Side-chain swaps in a nanobody against shikimate kinase

The target was a shikimate kinase from the TACK group of archaea: MRKNVVFIGFMAVGKTSVAKVVARRLGKEYVSTDELIVSKVNKSVSRIFEDEGEAFFRQLEREVVKETSQMRNVVIDCGGGVILCEENVKALKSNGIIFFLYATPETIFERGLNELGARPLLGNTFTIEDVKRLLARRMPLYLDAADYIVDTTECSVEVVADKIVNVLKGDGIL

The starting binder was this nanobody: DVQLQASGGGSVQAGGSLRLSCVASQNIVNVYYMGWYRQVPGSQRERVALIFEWLINYAGSVEGRFTISRDNAKNSIYLQMNNLKPEDSAVYYCRAHRFRAYWGQGTQVTVSS

Co-folded model of the target and the binder:
């Protein structure tokens, strides 16, 4: 049985880079839920939040997740908030294996000063305590959703991708 | 490769206390996530408490009454349950997560009114 490989996790953990390498190594198509949302409405994620608000973005996200979870043999790179809706997690689990990519709040803060530009609503100095607070609210949901947890804190993309591919093979998933 | 043994369940009157223990077969120093879950027949298993790195989290229904802790020297995690209520009656499971999840066998907690 060929299952989708699903990546969840906070921003700045290296999720997109790892997902693309894994897709290449497994010969699977790479799919980003945020990119599909952007394509559906021809607006950036930030613009969607500004114009229509979070509730509308989450509706689009539910639609995209339903569509992508029904695809076969793909790598699905999910937005950081995908786990906020239980329906999304159920859909992704129905035909996929979920990897939660984690990095320490310190690493997320350091890597993500530029990537956290998707959170312009802070408007001011973004602190490591803000990262911890936001991550703490989402962590129980990531942990409940995950089939596997992979720490990326001090690992290269290639090392993390190797670990993921090896686990998939060793557990008889591929 | 990690086996978890949960114990400490039993019957208690409402308002009482119990302490659940979960012993791991291997050193848990490199285990990032440990947690307690509970399940009543016919329902989904629900998270009660977790420890992940710097984070401790409780379900709202048990906050202030339950305390999760870990003792790496004993390869154990604990759930201290105070002021127990009949709705806390369930089978309690411990969970540990390195790169994959490991579950203990359940231990029954029964709280009589």
């Amino acid at each position: 049985m060929r299952k989708n490989v699903v990546f969840i996790g906070f921003m700045a953990v290296g999720k997109t880079s790892v997902a693309k390498v894994v897709a290449r190594r497994l010969g699977k198509e790479y799919v980003s839920t945020d990119e599909l949302i952007v394509s559906k409405v021809n607006k950036s994620v930030s613009r969607i939040f500004e114009d229509e608000g979070e509730a509308f973005f989450r509706q689009l996200e539910r639609e995209v997740v339903k569509e992508t979870s029904q695809m076969r043999n793909v790598v699905i790179d999910c937005g950081g908030g995908v786990i906020l809706c239980e329906e999304n997690v159920k859909a992704l689990k129905s035909n996929g294996i979920i990897f939660f990519l984690y990095a320490t709040p310190e690493t997320i803060f350091e890597r993500g000063l530029n990537e956290l530009g998707a959170r312009p609503l802070l408007g001011n100095t973004f602190t490591i305590e803000d990262v911890k607070r936001l991550l703490a609210r989402r962590m129980p949901l990531y942990l409940d959703a995950a089939d596997y947890i992979v720490d990326t804190t001090e690992c290269s993309v290639e090392v993390v991708a190797d670990k993921i591919v090896n686990v998939l093979k060793g557990d008889g998933i591929l | 490769d990690v086996q978890l043994q949960a114990s400490g369940g039993g019957s208690v009157q409402a308002g009482g206390s119990l302490r659940l223990s979960c012993v791991a077969s291997q050193n848990i120093v490199n285990v990032y996530y440990m947690g307690w879950y509970r399940q009543v027949p016919g329902s989904q298993r629900e998270r009660v408490a977790l420890i992940f790195e710097w984070l401790i989290n409780y379900a709202g229904s048990v906050e202030g009454r339950f305390t999760i802790s870990r003792d790496n020297a004993k390869n154990s995690i604990y759930l201290q349950m105070n002021n127990l209520k009949p709705e806390d009656s369930a089978v309690y499971y411990c969970r540990a997560h390195r790169f994959r999840a490991y579950w203990g066998q359940g231990t029954q907690v029964t709280v009589s009114s």

Residues are numbered sequentially along each chain, not by an antibody scheme. The nanobody's CDR2 covered a largely hydrophobic target surface that included Tyr102, Ala136, Met139, Pro140 and Leu143. Its framework residues Tyr37 and Arg47 met the target's Asp144, while CDR3 lay along the strand carrying the target's Tyr148 and Ile149.

All structures and binding effects were evaluated by computer, and none was measured. Each candidate was made from the best design so far, called the parent sequence, and compared with it. Swapped residues are always the binder's, and the residues they touched are the target's.

The first candidate made two CDR2 swaps, Trp54 to Met and Leu55 to Ser. Trp54 had rested against Pro105, Lys132, Leu135 and Ala136, and Leu55 against Ala136 and Met139. This binder was predicted to underperform the parent sequence by a wide margin. Neither replacement kept a steady contact, suggesting that too much hydrophobic cover was lost.

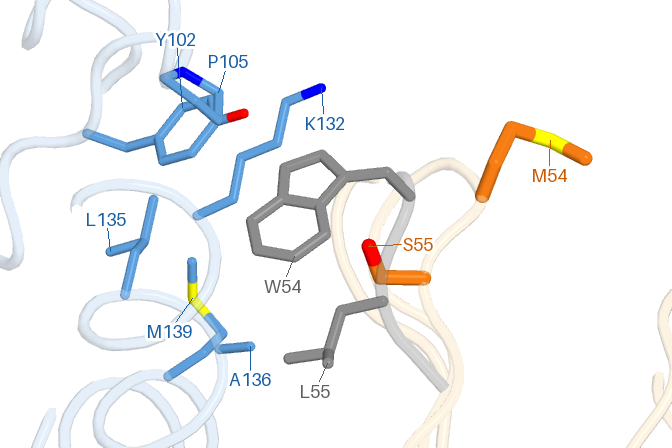
Trp54 to Met and Leu55 to Ser near target Ala136 and Met139, with old side chains gray, new ones orange and target residues blue. The close-ups each come from a single predicted structure, whose polar contacts are dashed; some don't hold up in repeat predictions, and the text doesn't count them.

Next came Leu50 to Ile in CDR2 and Arg100 to Asn in CDR3. Leu50 had touched Pro140 and Leu143, while Arg100 lay against Tyr148 and formed a salt bridge with Asp171. Predicted binding was impaired. Ile50, branched nearer the backbone, reached only Pro140, and neutral Asn100 kept Tyr148 without the bridge. Either loss could have mattered.

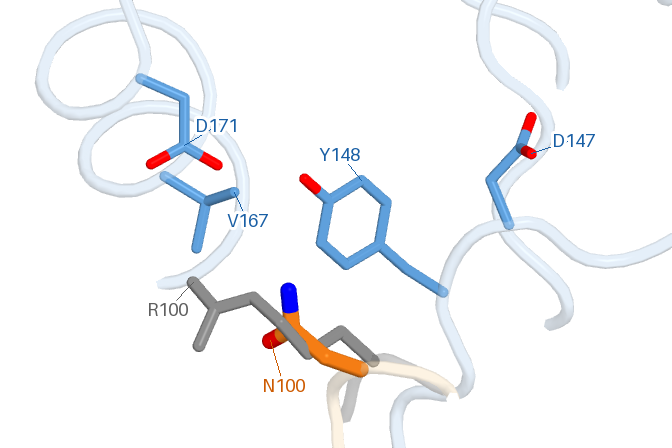
Arg100 to Asn beside target Tyr148 and Asp171.

The third candidate paired Glu53 to Trp, at a CDR2 residue touching Tyr102, with Arg98 to Leu, at a CDR3 residue grazing Ile149. Against the parent sequence, the variant was predicted to bind more weakly. Trp53 kept Tyr102 and added Thr104, and Leu98 remained peripheral, so the contacts did not explain the decline.

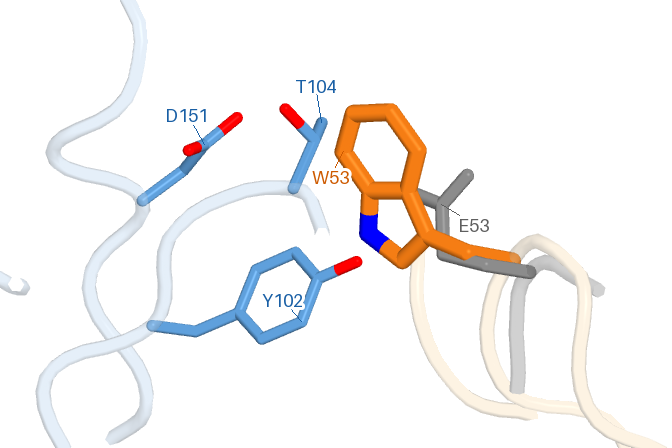
Glu53 to Trp near target Tyr102 and Thr104.

Trp54 to Asn and Leu55 to Lys altered the pair around Ala136, alongside Arg98 to Lys near Ile149. When assessed, this candidate bound less strongly than the parent sequence in the model. Lys98 stayed marginal, and Asn54 and Lys55 found no stable partners. New hydrogen bonds elsewhere apparently could not compensate for polar side chains replacing hydrophobic ones.

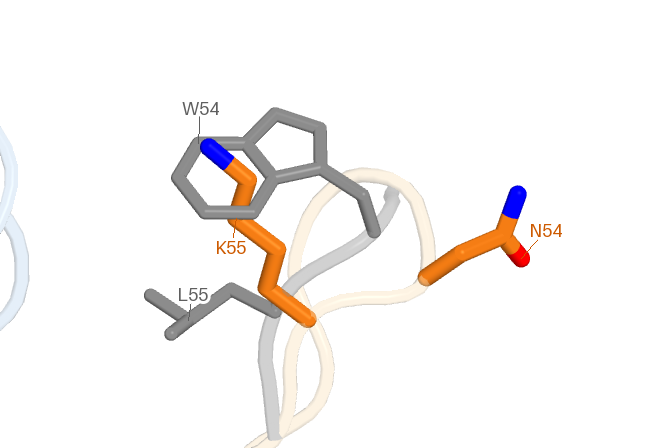
Trp54 to Asn and Leu55 to Lys, with the old binder laid onto the new pose and no target residue near enough to draw.

Another candidate combined Trp54 to Val, Asn57 to Leu and Arg100 to Leu. These residues had contacted the Pro105 patch, Pro140, and Tyr148 with Asp171, respectively. What the swaps did was sharply reduce predicted binding. The model could not place this nanobody reliably, leaving no contacts to interpret.

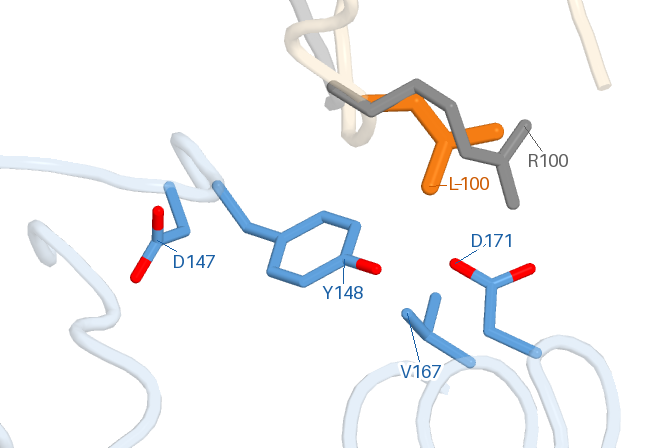
Arg100 to Leu, shown with target Tyr148 and Asp171.

Leu55 to Asp, Arg98 to Ser and Arg100 to Tyr changed the residues beside Met139, Ile149 and Asp171, respectively. They left the nanobody a much weaker predicted binder. Asp55 only skimmed Ala136, Ser98 stayed marginal, and Tyr100 touched Tyr148 without a salt bridge. Neighbouring CDR2 contacts also rearranged, perhaps because a carboxylate suited that nonpolar surface poorly.

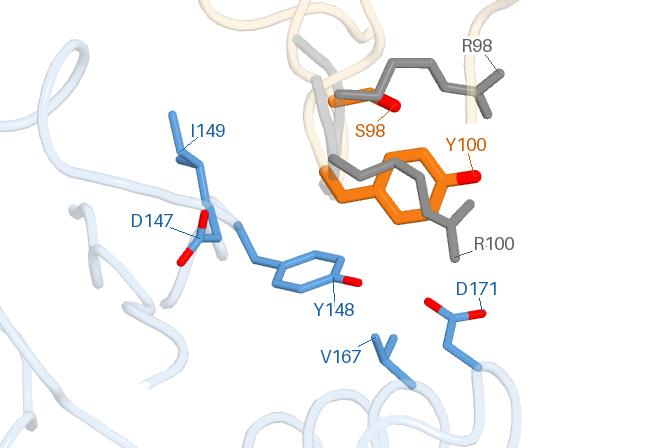
Arg100 to Tyr and Arg98 to Ser near target Tyr148, Ile149 and Asp171.

Leu50 to Tyr and Arg100 to Gln revisited the contacts with Pro140 and Leu143 and with Tyr148 and Asp171. This binder fell far short of the parent sequence in the prediction. Tyr50 kept only Pro140, and Gln100 only Tyr148. The binder's Tyr37 also lost its hydrogen bond to target Asp144, hinting that the bulky ring displaced its surroundings.

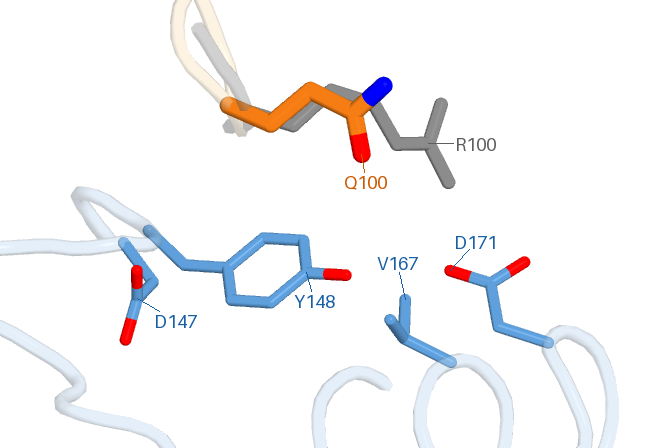
Arg100 to Gln beside target Tyr148 and Asp171.

Phe52 to Asp replaced a CDR2 ring set among Tyr102, Met139 and Leu143, and came with Arg100 to Trp at the Asp171 bridge. Computed binding was severely impaired. Asp52 held no lasting contact, and Trp100 kept only Tyr148. Exchanging a well-packed ring for a charge was probably costly, though the bridge vanished too.

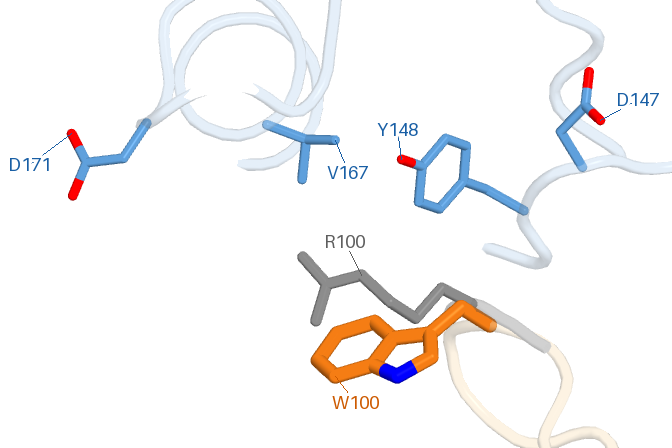
Arg100 to Trp near target Tyr148 and Asp171.

The ninth candidate carried Leu50 to Val, over Pro140 and Leu143, and Ala101 to Leu, at a CDR3 residue brushing Asp147. Relative to the parent sequence, it was expected to bind more weakly. Leu101 gained nothing, and Val50 lost both partners, probably because it was too short to reach them.

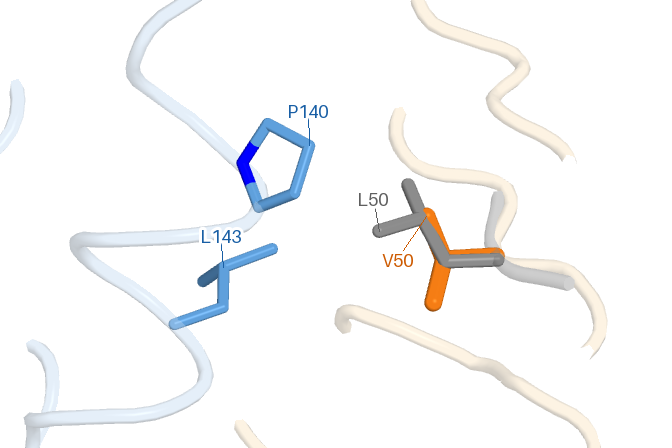
Leu50 to Val near target Pro140 and Leu143.

Tyr32 to Gln in CDR1 was joined by His97 to Phe in CDR3. Tyr32 had leaned on and hydrogen-bonded to Asp151, and His97 had touched Tyr148 and Ile149. The candidate bound more strongly in the model and became the parent sequence. Gln32 kept the hydrogen bond, Phe97 added Leu143 and Ala146, and the binder's Ala101 gained a backbone hydrogen bond to target Asp147. The less polar ring may have fitted this hydrophobic spot better, although neither swap was tested alone.

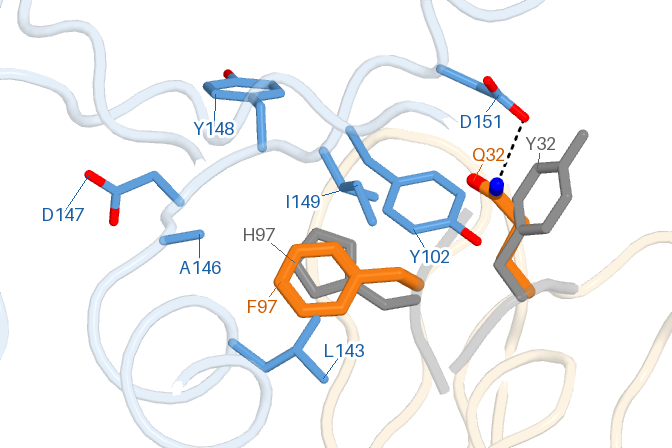
His97 to Phe and Tyr32 to Gln among target Leu143, Ala146, Tyr148, Ile149 and Asp151.

Trp54 to Asp, at the Pro105 patch, was then paired with Phe99 to Leu in CDR3. Phe99 had contacted Tyr148, Val150, Lys163 and Val167, and its backbone hydrogen-bonded to that of Ile149. The swaps left predicted binding about as it was, and neither was kept. Asp54 lost the whole patch, while Leu99 retained Val167 and the backbone bond. Either Trp54 mattered less than its contacts suggested, or Leu99 offset its loss.

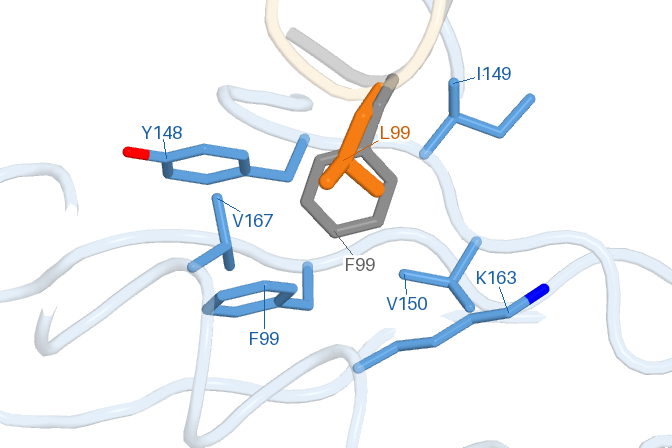
Phe99 to Leu near target Tyr148, Ile149, Val150 and Val167.

The next swaps were Leu50 to Ile, Phe97 to Tyr and Ala101 to Asn. Leu50 now touched only Pro140, Phe97 spanned Leu143 to Ile149, and Ala101 bonded to the Asp147 backbone. They made for a weaker predicted binder. Ile50 and Asn101 kept their partners, but Tyr97 gave up Leu143 and Ala146 and hydrogen-bonded to the Ile149 backbone, which binder residue 99 released. The added hydroxyl may have disturbed the loop's fit along the strand.

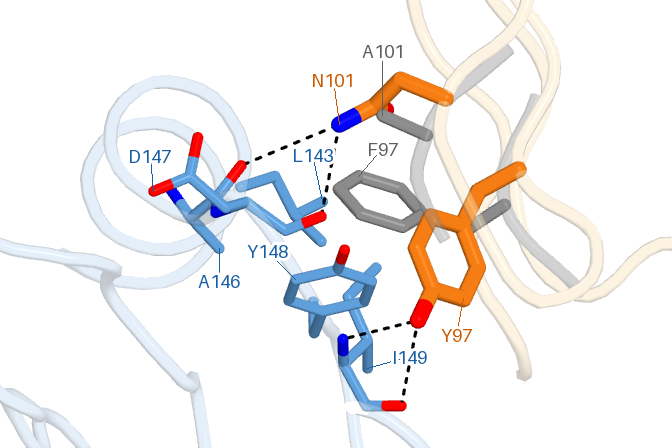
Phe97 to Tyr and Ala101 to Asn near target Leu143, Asp147 and Ile149.

Phe52 to Leu accompanied Arg95 to Met in CDR3. Phe52 had touched Tyr102, Met139, Leu143 and now Ile149, and Arg95 had hydrogen-bonded to the backbone of Leu143 and Ala146. This binder was predicted to trail the parent sequence by far. Leu52 merely grazed Met139, and Met95, lacking arginine's hydrogen-bond donors, held nothing steadily. Hydrophobicity alone seemed insufficient at 52, though both swaps removed contacts.

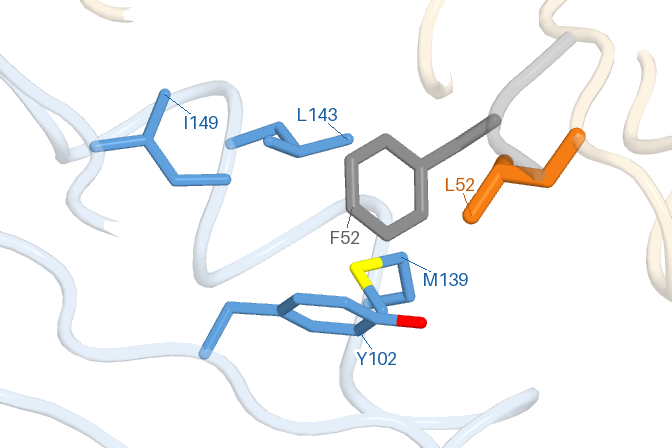
Phe52 to Leu among target Tyr102, Met139, Leu143 and Ile149.

Phe52 to Val, Trp54 to Ile and Leu55 to Trp redistributed bulk across the surface formed by Tyr102, Pro105, Ala136 and Met139. Modelled binding was greatly impaired. Val52 kept only Met139 and Ile54 had no steady partner, while Trp55 added Pro140 to the old leucine's contacts. Extra bulk at 55 apparently could not replace the two lost rings.

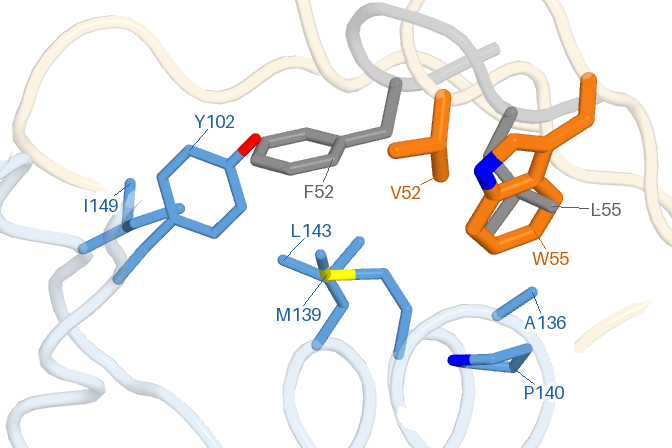
Phe52 to Val and Leu55 to Trp near target Tyr102, Ala136, Met139 and Pro140.

Phe97 to Leu and Phe99 to Gly removed the CDR3 rings that had covered Leu143 through Ile149 and reached Val167. Compared with the parent sequence, the variant was predicted to bind more tightly, and both swaps were carried forward. Leu97 touched only Ile149, Gly99 kept just the backbone bond, and the binder's Ala101 settled against target Asp147. The thinner contacts did not explain the gain, though glycine may have let the loop relax.

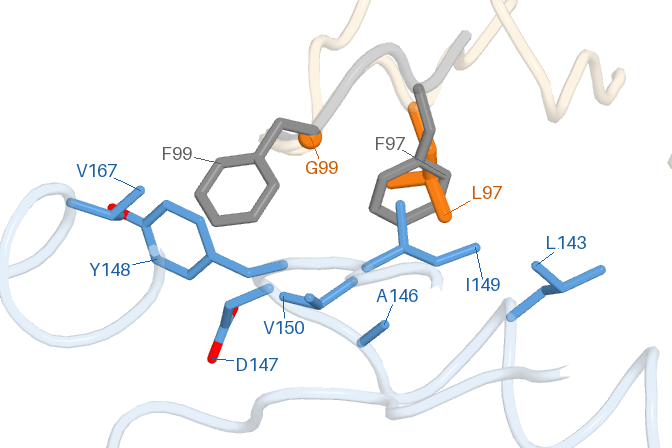
Phe99 to Gly and Phe97 to Leu along target Asp147, Tyr148 and Ile149.

Tyr33 to Ser in CDR1, Leu97 to Phe and Ala101 to Lys changed residues touching Leu143, Ile149 and Asp147, respectively. This candidate was computed to bind more strongly and became the parent sequence. Ser33 hardly reached Leu143, but Phe97 recovered Leu143, Ala146 and Tyr148. Lys101 kept the Asp147 backbone bond and added hydrogen bonds to the backbone of Leu143, Asp144 and Ala146, as the binder's Arg95 released its own. Lysine's amine suits such carbonyl oxygens, and these gains plausibly outweighed its closeness to the target's positive Lys93.

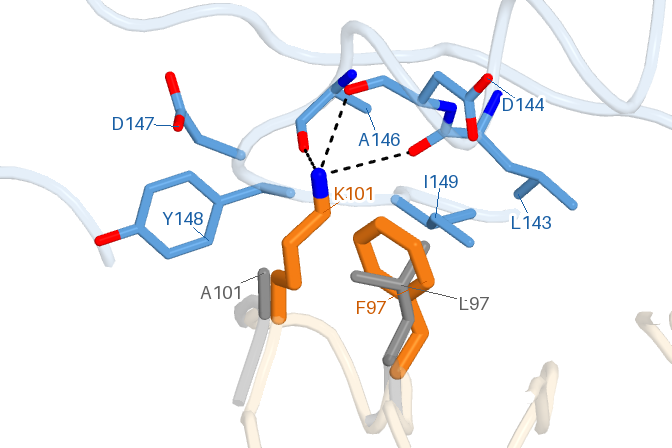
Leu97 to Phe and Ala101 to Lys near target Leu143, Asp144, Ala146 and Asp147.

Phe97 to Tyr, at the ring spanning Leu143 to Ile149, was combined with Arg100 to Met, whose arginine now touched only Tyr148. Together they sharply reduced predicted binding. Met100 kept Tyr148, whereas Tyr97 lost it and hydrogen-bonded to the backbone of Leu143 and Ala146. The binder's Lys101 lost its bonds to target Leu143 and Asp147, so the hydroxyl may again have disrupted a neighbour's backbone contacts. Arginine's removal may also have counted, but no salt bridge had been at stake.

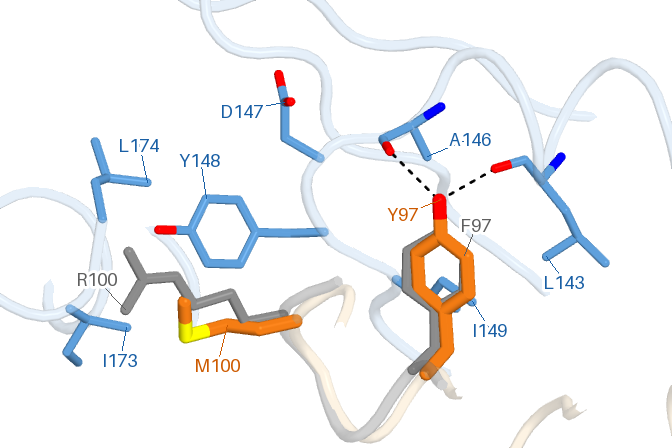
Phe97 to Tyr and Arg100 to Met near target Leu143, Ala146, Tyr148 and Ile149.

The best design carried Tyr32 to Gln, Tyr33 to Ser, His97 to Phe, Phe99 to Gly and Ala101 to Lys. It had a confidently modelled interface and was predicted to bind far better than the start: DVQLQASGGGSVQAGGSLRLSCVASQNIVNVQSMGWYRQVPGSQRERVALIFEWLINYAGSVEGRFTISRDNAKNSIYLQMNNLKPEDSAVYYCRAFRGRKYWGQGTQVTVSS

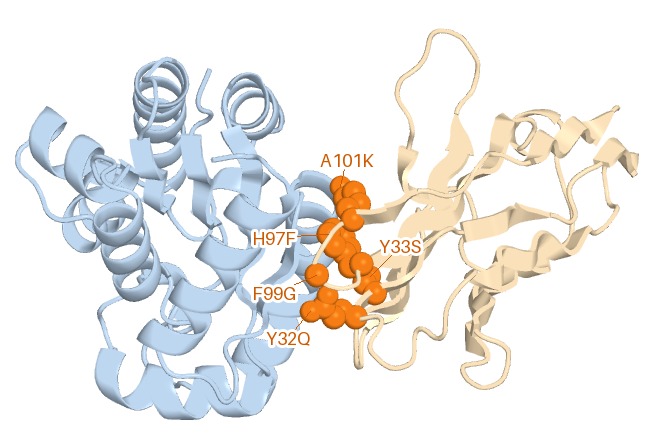
The final complex, with the target pale blue, the binder pale orange and side chains that differ from the start as orange spheres.

Although swaps always came in groups, the predictions favored hydrophobic CDR2 cover over the target's Met139, Pro140 and Leu143, supplied by Leu50, Phe52 and Leu55. Every candidate altering one of these lost ground, whether the replacement was polar or a differently shaped hydrophobe. Trp54 covered a broad patch, but the case for keeping it was less clear. The binder's Tyr37 and Arg47, never swapped, supplied polar partners for target Asp144.

In CDR3, the predictions favored following the target's backbone from Leu143 to Ile149, with a nonpolar residue at 97, a backbone hydrogen bond at 99 that needed no side chain, and Lys101 as a hydrogen-bond donor. They argued against Tyr97 and against replacing Arg100, even though its salt bridge to target Asp171 was absent from the best design.